User: The surface this nanobody covers on its target, a receptor binding protein, is a stretch of beta strands and neighbouring loops.

The target sequence is: MRKNGWAFLELSWKSSASGSWESGNIGTIPVGYRPARNLRFQPIVQNAINHKWVKVDADGTLSYSNAGGAQDNSAFALYASWPLP

The starting binder is: QVQLQESGGGLVQPGGSLRLSCAASGSISSDVNFGWYRQDPGKGRELVALIEPGGGTDYAGSVKGRFTISRDNAKNTVYLEMSSLKPEDTAVYYCNARYVYEGRFTVHFWGQGTQVTVSS

This is the structural model for those sequences.
Amino acid sequence: MRKNGWAFLELSWKSSASGSWESGNIGTIPVGYRPARNLRFQPIVQNAINHKWVKVDADGTLSYSNAGGAQDNSAFALYASWPLP
Amino acid sequence: QVQLQESGGGLVQPGGSLRLSCAASGSISSDVNFGWYRQDPGKGRELVALIEPGGGTDYAGSVKGRFTISRDNAKNTVYLEMSSLKPEDTAVYYCNARYVYEGRFTVHFWGQGTQVTVSS
């Protein structure tokens, strides 16, 4: 039996974290859907000058961080996938 | 690790019936929507039936009245009862488990598929 499936994430989020290098928690990905290692993704952000990361960690933590430079609490979206362990 | 194991596919004559099963194994949340999708070669997967944790169901128009989705939460298994089968129902049928955190994110996972062939 093949053990290597893929998880597919659909995310749309807006948060109050508005400063450079600030972060926020989005939620917890349930056991069984988690990646084998910490992953980082670049979402589409409504305010085009805001760069953010989405973090999908092996322990299930789903969070985001603002990059440096000008930031606000702009909404962002991500579609991502990763192989299951 | 979540695994979805489909079974129950096969060859059947038009007008016949089949029951598909999808057993979810590993650590999977009870807050999971299960769905059956089907796919013809060279096309995308289409939703056939969906069942929510609380038992709410939805069906594609082309199967409404002929297919019934159900779940046994104690066994972590979802079923698709297919009746009055037509040649158009020929496809690979996939089980899908989708976790929904409403207003935040969804994450989903596919089974390996089971072939259903309706032909005389």
């Amino acid at each position: 039996m093949r053990k290597n499936g893929w998880a597919f994430l659909e995310l749309s989020w807006k948060s109050s974290a508005s400063g450079s290098w600030e972060s926020g928690n989005i939620g917890t990905i349930p056991v069984g859907y988690r990646p084998a290692r910490n992953l980082r993704f670049q979402p589409i952000v409504q305010n085009a000058i805001n760069h953010k990361w989405v973090k999908v960690d092996a322990d299930g933590t789903l969070s985001y961080s603002n990059a440096g430079g000008a930031q606000d609490n702009s909404a962002f979206a991500l579609y991502a996938s990763w192989p299951l362990p | 690790q979540v695994q979805l194991q489909e079974s129950g596919g096969g060859l059947v004559q038009p007008g016949g019936s089949l029951r598909l099963s999808c057993a979810a194994s590993g650590s999977i949340s009870s807050d999971v929507n299960f769905g059956w999708y089907r796919q013809d070669p060279g096309k995308g997967r289409e939703l056939v039936a969906l069942i929510e944790p609380g038992g709410g169901t939805d069906y594609a128009g082309s199967v409404k009245g002929r297919f019934t989705i159900s779940r046994d939460n104690a066994k972590n298994t979802v079923y698709l009862e297919m009746s009055s089968l037509k040649p158009e129902d020929t496809a690979v049928y996939y089980c899908n488990a989708r976790y929904v955190y409403e207003g935040r994110f969804t994450v989903h996972f596919w089974g390996q598929g089971t072939q259903v062939t309706v032909s005389s």

How do they meet?

Advisor: Every structure and binding effect here is inferred by computation, not observed. Numbering runs sequentially along each chain, without an antibody scheme.

The binder's CDR3 loop pairs with a target strand: Arg104, Thr106 and His108 make backbone hydrogen bonds to target Ser12, Glu10 and Phe8. Between them, binder Phe105 and Val107 rest on hydrophobic side chains, while binder Arg98 forms a salt bridge with target Glu10. This design is our first baseline.

User: After changing the binder's asparagine 33 to aspartate and threonine 106 to alanine, is it predicted to bind more or less avidly?

Advisor: Far less avidly. Asn33 has no steady contact, and alanine could in principle keep Thr106's backbone bond to target Glu10. The variant has no reliable pose, and the old contacts don't explain why.

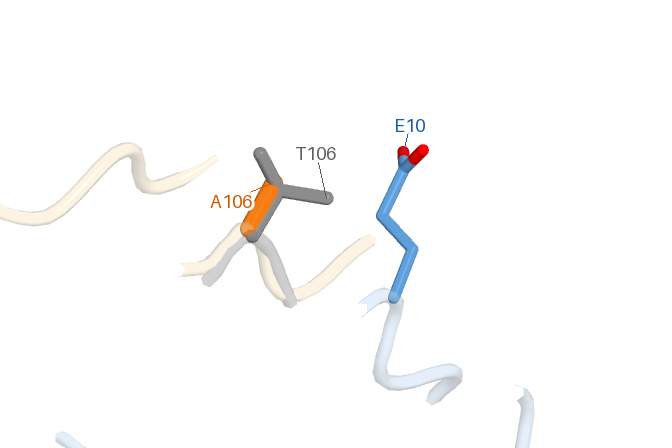
Threonine 106 to alanine beside target Glu10, with the old side chain gray, the new orange and target residues blue. Here and below, any dashes link polar atoms that lie close in one sampled model; the text counts only contacts that most of the models share.

User: Do threonine 106 to tryptophan and valine 107 to isoleucine weaken predicted binding?

Advisor: Yes, greatly, leaving no dependable pose. Val107 fits against target Tyr33 and Trp82, so extra bulk there or at 106 may disturb the strand pairing.

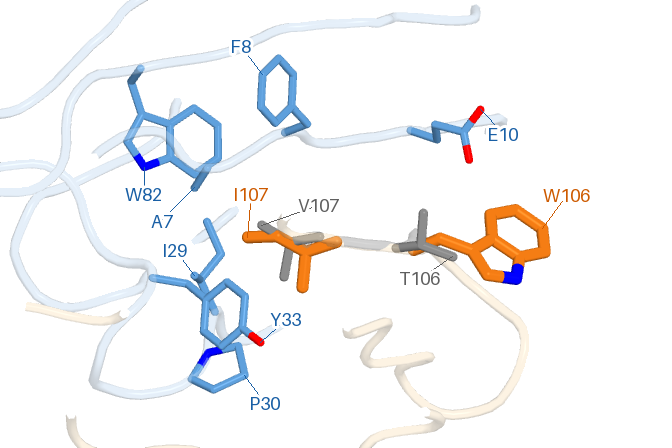
Threonine 106 to tryptophan and valine 107 to isoleucine near target Glu10, Tyr33 and Trp82.

User: Relative to the baseline, is a design with valine 32 to tryptophan and phenylalanine 109 to glutamate tighter or looser?

Advisor: Far looser, the predictions say, and its placement is uncertain. Val32 only grazes target Tyr33, while Phe109 lies against target Tyr33 and Leu84. A charge on that greasy patch could be costly, as could tryptophan's bulk.

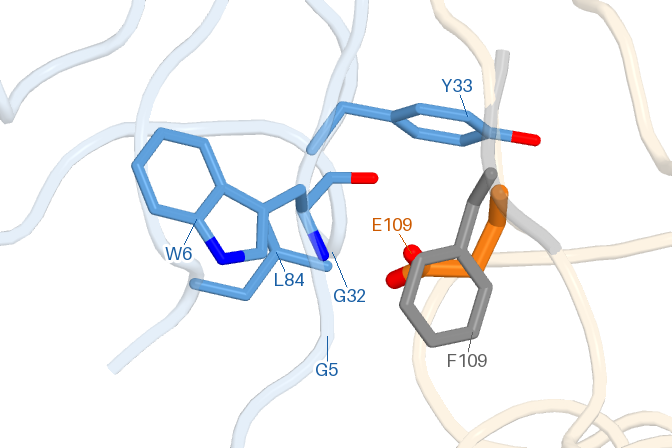
Phenylalanine 109 to glutamate, overlaid on the baseline pose near target Tyr33 and Leu84.

User: With serine 27 to tyrosine and tyrosine 99 to arginine, would binding suffer?

Advisor: Yes, predicted binding suffers badly, with no convincing pose. Ser27 skims target Val31 and Gly32, and Tyr99 rests on target Pro30 and Tyr33. Arginine may suit those rings poorly, though either substitution could be responsible.

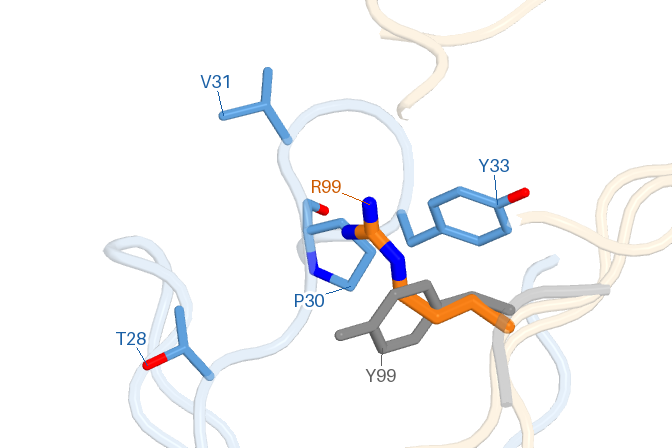
Tyrosine 99 to arginine, overlaid on the baseline pose near target Pro30 and Tyr33.

User: Should I expect phenylalanine 105 to tryptophan and histidine 108 to phenylalanine to boost binding?

Advisor: Yes, a boost is predicted, and this becomes the baseline. Trp105 keeps the contacts with target Leu9, Leu11, Ile29 and Leu62 and adds Trp13, Ile26, Gly27 and Thr28. Phe108 keeps its backbone bond and packing with target Phe8 and adds Glu10.

Elsewhere, binder Tyr101 and Thr106 gain packing against target Trp13 and Glu10, while binder Gln1 and Arg104 lose hydrogen bonds to target Pro85 and Ile26. Fuller packing probably outweighs those losses, but neither substitution can be credited alone.

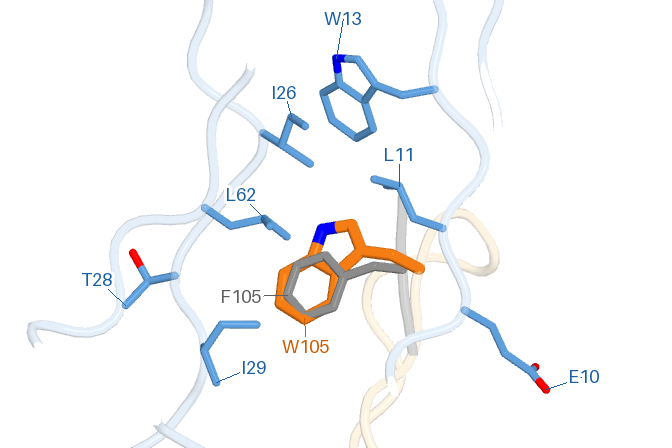
Phenylalanine 105 to tryptophan among target Leu11, Trp13, Ile29 and Leu62.

User: Assume tryptophan 105 to phenylalanine and phenylalanine 108 to proline are introduced. Is binding predicted to drop?

Advisor: Yes, steeply, and no pose is trustworthy. The smaller ring presumably gives up tryptophan's reach, and proline lacks the amide hydrogen for strand pairing with target Phe8.

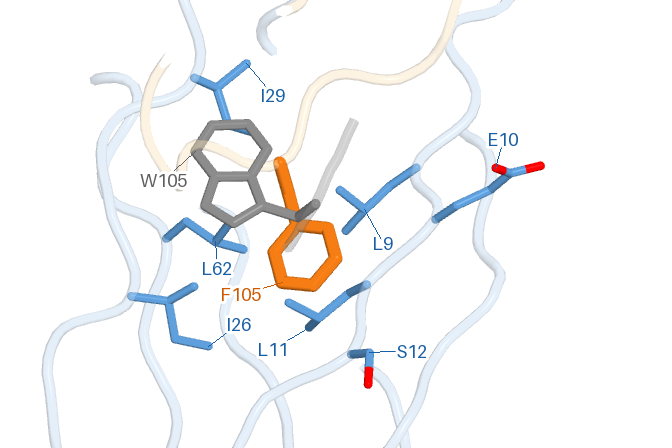
Tryptophan 105 to phenylalanine, overlaid on the baseline pose near target Leu9, Leu11 and Ile29.

User: After valine 32 to tryptophan and phenylalanine 108 to methionine, is binding more or less avid?

Advisor: Much less avid, as modelled, with no settled pose. Methionine lacks a flat ring to lay against target Phe8, and tryptophan may crowd target Tyr33.

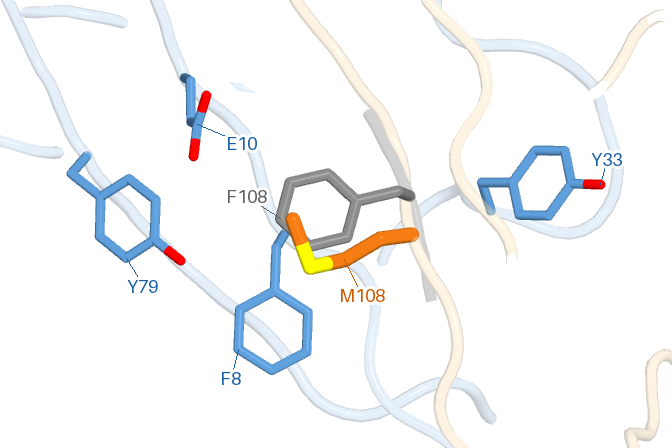
Phenylalanine 108 to methionine near target Phe8 and Glu10.

User: Do tyrosine 99 to glutamate and valine 107 to threonine weaken binding?

Advisor: Yes, a large loss is predicted, and the binder cannot be placed reliably. Tyr99 covers target Pro30, and Val107 meets target Tyr33 and Trp82. More polar side chains probably suit this patch poorly.

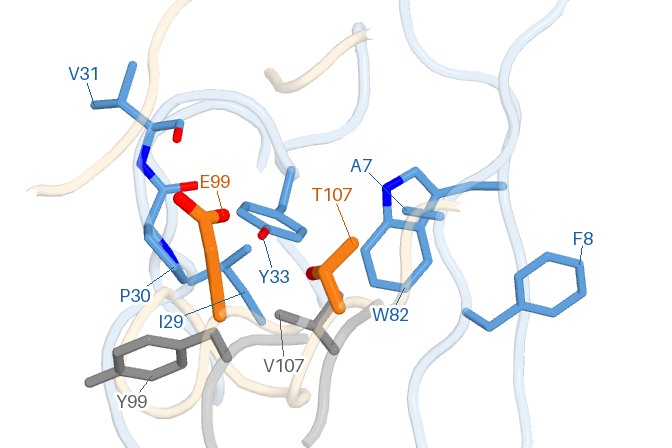
Tyrosine 99 to glutamate and valine 107 to threonine, overlaid on the baseline pose near target Pro30, Tyr33 and Trp82.

User: Is a design with valine 32 to leucine and phenylalanine 108 to proline tighter or looser than the baseline?

Advisor: It is predicted to be far looser, its pose unresolved. Val32 hardly meets target Tyr33, so suspicion falls on proline interrupting the pairing with target Phe8, although leucine may contribute.

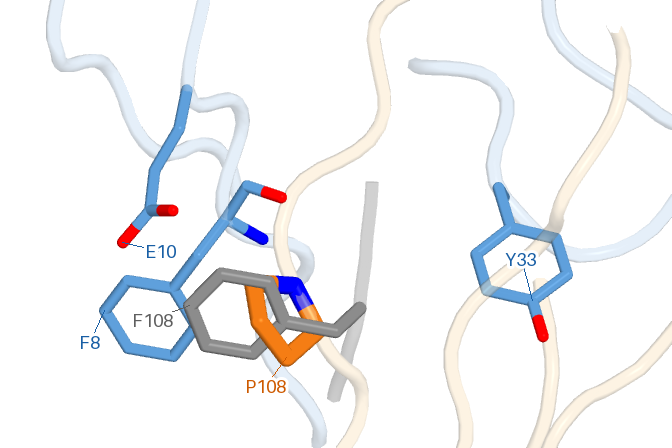
Phenylalanine 108 to proline, overlaid on the baseline pose near target Phe8 and Glu10.

User: With tyrosine 99 to phenylalanine and threonine 106 to serine, would binding suffer?

Advisor: No, predicted binding improves, and both substitutions carry forward. Phe99 still covers target Pro30, and Ser106 keeps the backbone bond to target Glu10 while losing threonine's packing there. These contacts don't explain the gain.

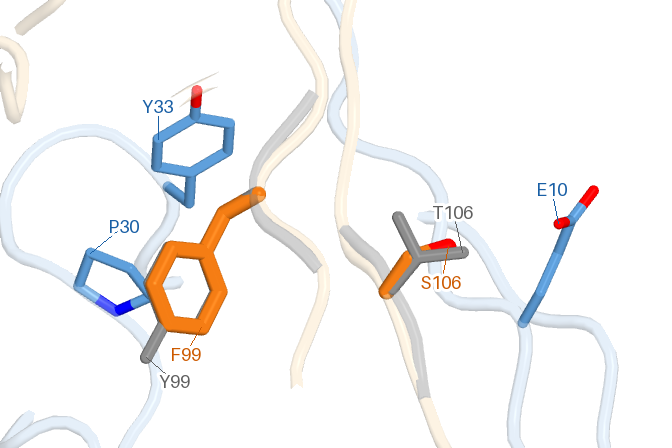
Tyrosine 99 to phenylalanine and threonine 106 to serine near target Pro30 and Glu10.

User: Should I expect isoleucine 28 to aspartate and arginine 104 to lysine to boost binding?

Advisor: Yes, a boost is expected, making this the baseline. Asp28 gives up a faint contact with target Tyr33. Lys104, like arginine, bonds to target Ser12's backbone and leans on target Trp13. Binder Val2 gains a backbone bond to target Gly32 and packing against Tyr33, while binder Phe109 trades target Tyr33 for Gly5. The benefit may therefore be indirect.

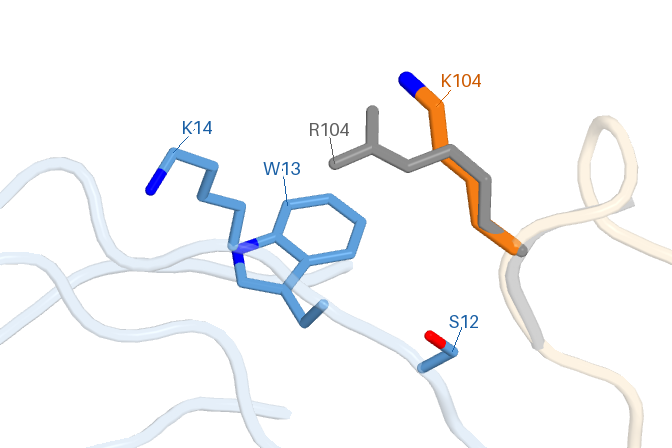
Arginine 104 to lysine beside target Ser12 and Trp13.

User: Assume phenylalanine 99 to tyrosine and serine 106 to glutamate are introduced. Is binding predicted to drop?

Advisor: Yes, it is predicted to drop. Tyr99 keeps the contact with target Pro30 and Glu106 keeps the backbone bond, but the new carboxylate sits near target Glu10, which loses its salt bridge to binder Arg98. Charge repulsion is a plausible cause.

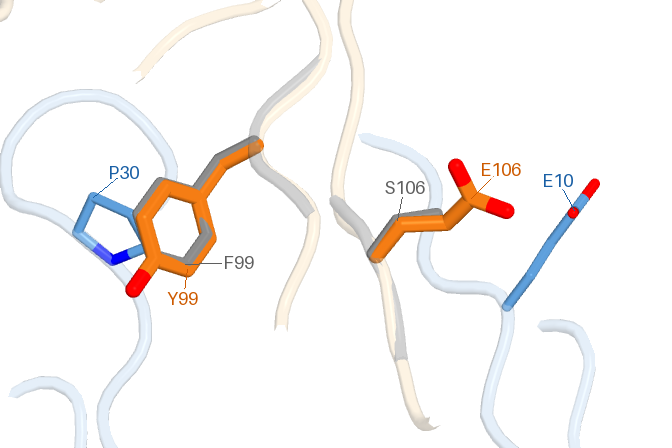
Phenylalanine 99 to tyrosine and serine 106 to glutamate near target Pro30 and Glu10.

User: After glycine 26 to serine and valine 32 to tyrosine, is binding more or less avid?

Advisor: Less avid, by prediction. Ser26 loses glycine's light touch on target Val31 and Gly32. Target Tyr33 gains packing from binder Tyr32 and a hydrogen bond with binder Ala97, but binder Val107 shifts from target Trp82 to Leu9. That shift may cost more than the additions repay.

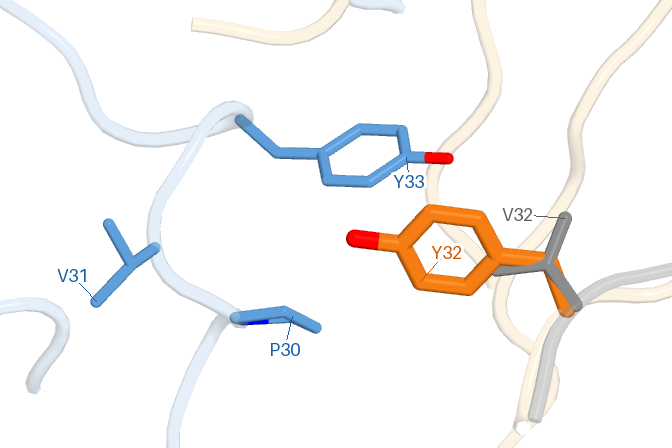
Valine 32 to tyrosine near target Pro30, Val31 and Tyr33.

User: Do phenylalanine 99 to tyrosine and tyrosine 101 to phenylalanine weaken binding?

Advisor: No, predicted binding is about the same, so the baseline stays. The rings still meet target Pro30 and Trp13 respectively, suggesting that the hydroxyls matter little.

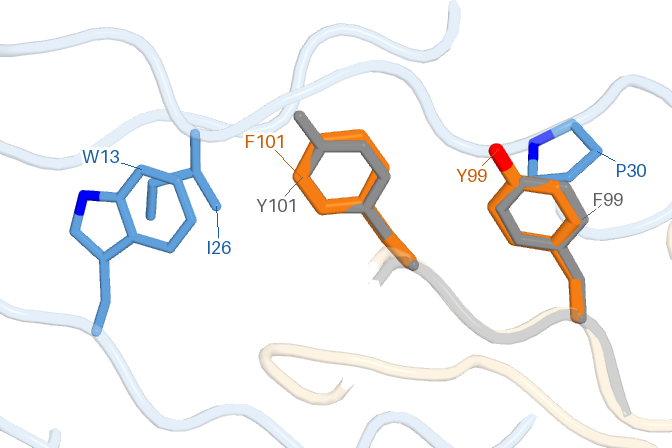
Phenylalanine 99 to tyrosine and tyrosine 101 to phenylalanine near target Pro30 and Trp13.

User: Is a design with glycine 26 to asparagine and phenylalanine 99 to leucine tighter or looser?

Advisor: Looser, as computed. Asn26 has no steady contact, while Leu99 touches target Tyr33 as well as Pro30. Binder Tyr101 and Val107 lose target Trp13 and Trp82, so replacing either the ring or the flexible glycine may unsettle CDR3.

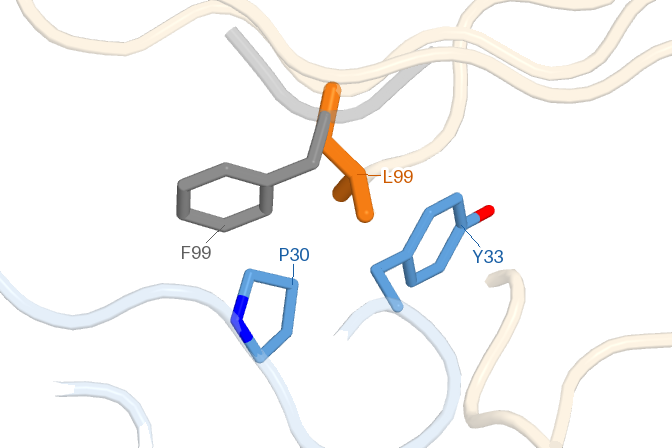
Phenylalanine 99 to leucine near target Pro30 and Tyr33.

User: With arginine 98 to tyrosine and phenylalanine 109 to tyrosine, would binding suffer?

Advisor: Yes, severely in the predictions, which give no firm pose. Tyr98 cannot form the salt bridge to target Glu10, and a hydroxyl may fit badly where Phe109 meets target Gly5, Trp6 and Leu84.

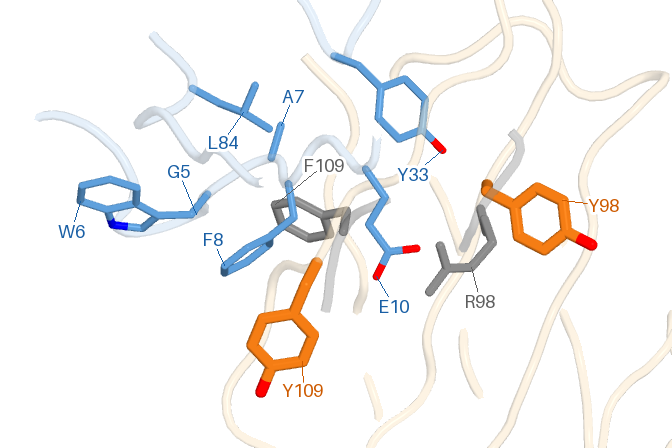
Arginine 98 to tyrosine and phenylalanine 109 to tyrosine, overlaid on the baseline pose near target Glu10, Trp6 and Leu84.

User: Should I expect valine 107 to tyrosine and phenylalanine 108 to methionine to boost binding?

Advisor: No, expect a large decline, with the pose in doubt. Val107 nestles among target Pro30, Tyr33 and Trp82, where tyrosine may not fit, and methionine removes the ring facing target Phe8.

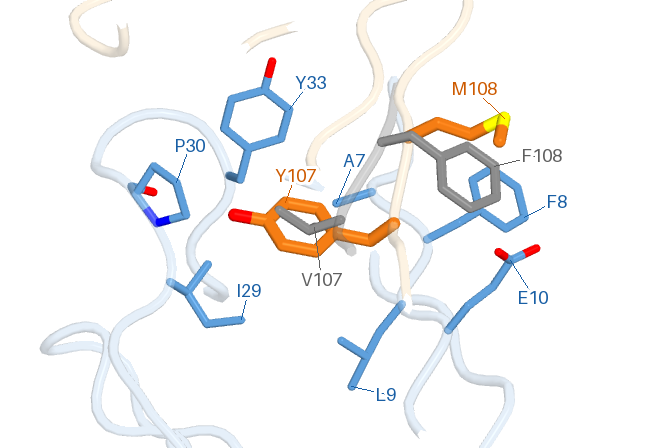
Valine 107 to tyrosine and phenylalanine 108 to methionine, overlaid on the baseline pose near target Phe8, Pro30 and Tyr33.

User: Assume lysine 104 to histidine and serine 106 to arginine are introduced. Is binding predicted to drop?

Advisor: Yes, a drop is predicted. His104 keeps lysine's contacts, and Arg106 adds packing and a salt bridge to its backbone bond with target Glu10. However, binder Arg98 loses its own bridge, and binder Trp105 loses target Trp13. The two arginines may compete for one partner.

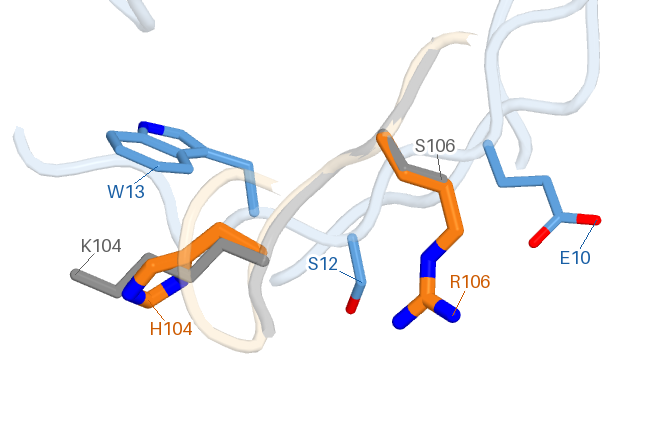
Lysine 104 to histidine and serine 106 to arginine near target Glu10, Ser12 and Trp13.

User: After valine 107 to phenylalanine and phenylalanine 108 to methionine, is binding more or less avid?

Advisor: It is predicted to be far less avid, with no credible pose. A ring may overfill valine's place by target Tyr33 and Trp82, but every design containing Met108 fares badly, so the cause is unresolved.

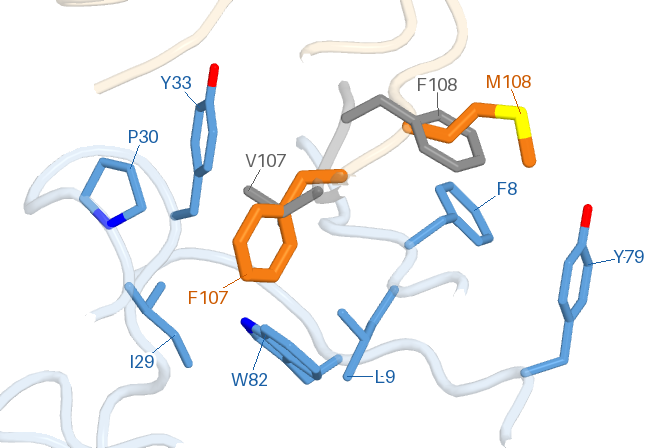
Valine 107 to phenylalanine and phenylalanine 108 to methionine near target Phe8, Tyr33 and Trp82.

User: Which design comes out best?

Advisor: The best combines isoleucine 28 to aspartate, tyrosine 99 to phenylalanine, arginine 104 to lysine, phenylalanine 105 to tryptophan, threonine 106 to serine and histidine 108 to phenylalanine. It is predicted to bind far better than the start, with moderate confidence in its interface.

Its sequence is: QVQLQESGGGLVQPGGSLRLSCAASGSDSSDVNFGWYRQDPGKGRELVALIEPGGGTDYAGSVKGRFTISRDNAKNTVYLEMSSLKPEDTAVYYCNARFVYEGKWSVFFWGQGTQVTVSS

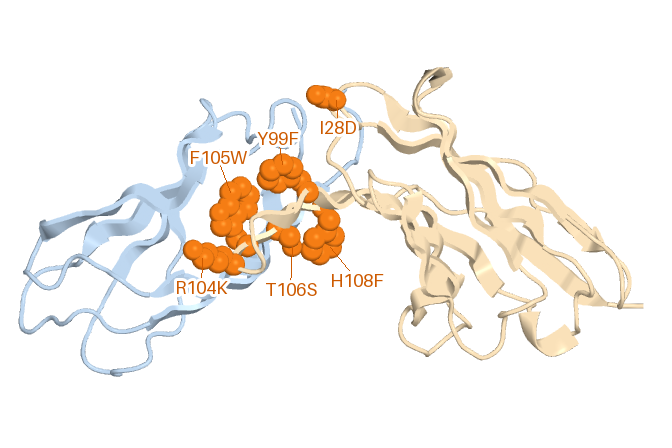
The final complex, with the target pale blue, the binder pale orange and side chains that differ from the start as orange spheres.

User: What does this target want from a binder?

Advisor: The predictions favor a CDR3 strand whose positions 104, 106 and 108 pair with the backbone of target Ser12, Glu10 and Phe8. On the binder, they favor tryptophan at 105 for broad hydrophobic packing, compact valine at 107, and aromatic rings at 99, 101, 108 and 109. Target Glu10 seems best served by binder Arg98, with a small, neutral residue at 106.

Because the substitutions come in pairs, single-position preferences remain inferences. With that caution, the predictions argue against proline or methionine at 108, larger or polar residues at 107, charge at 99, 106 or 109, and added bulk at 26 or 32.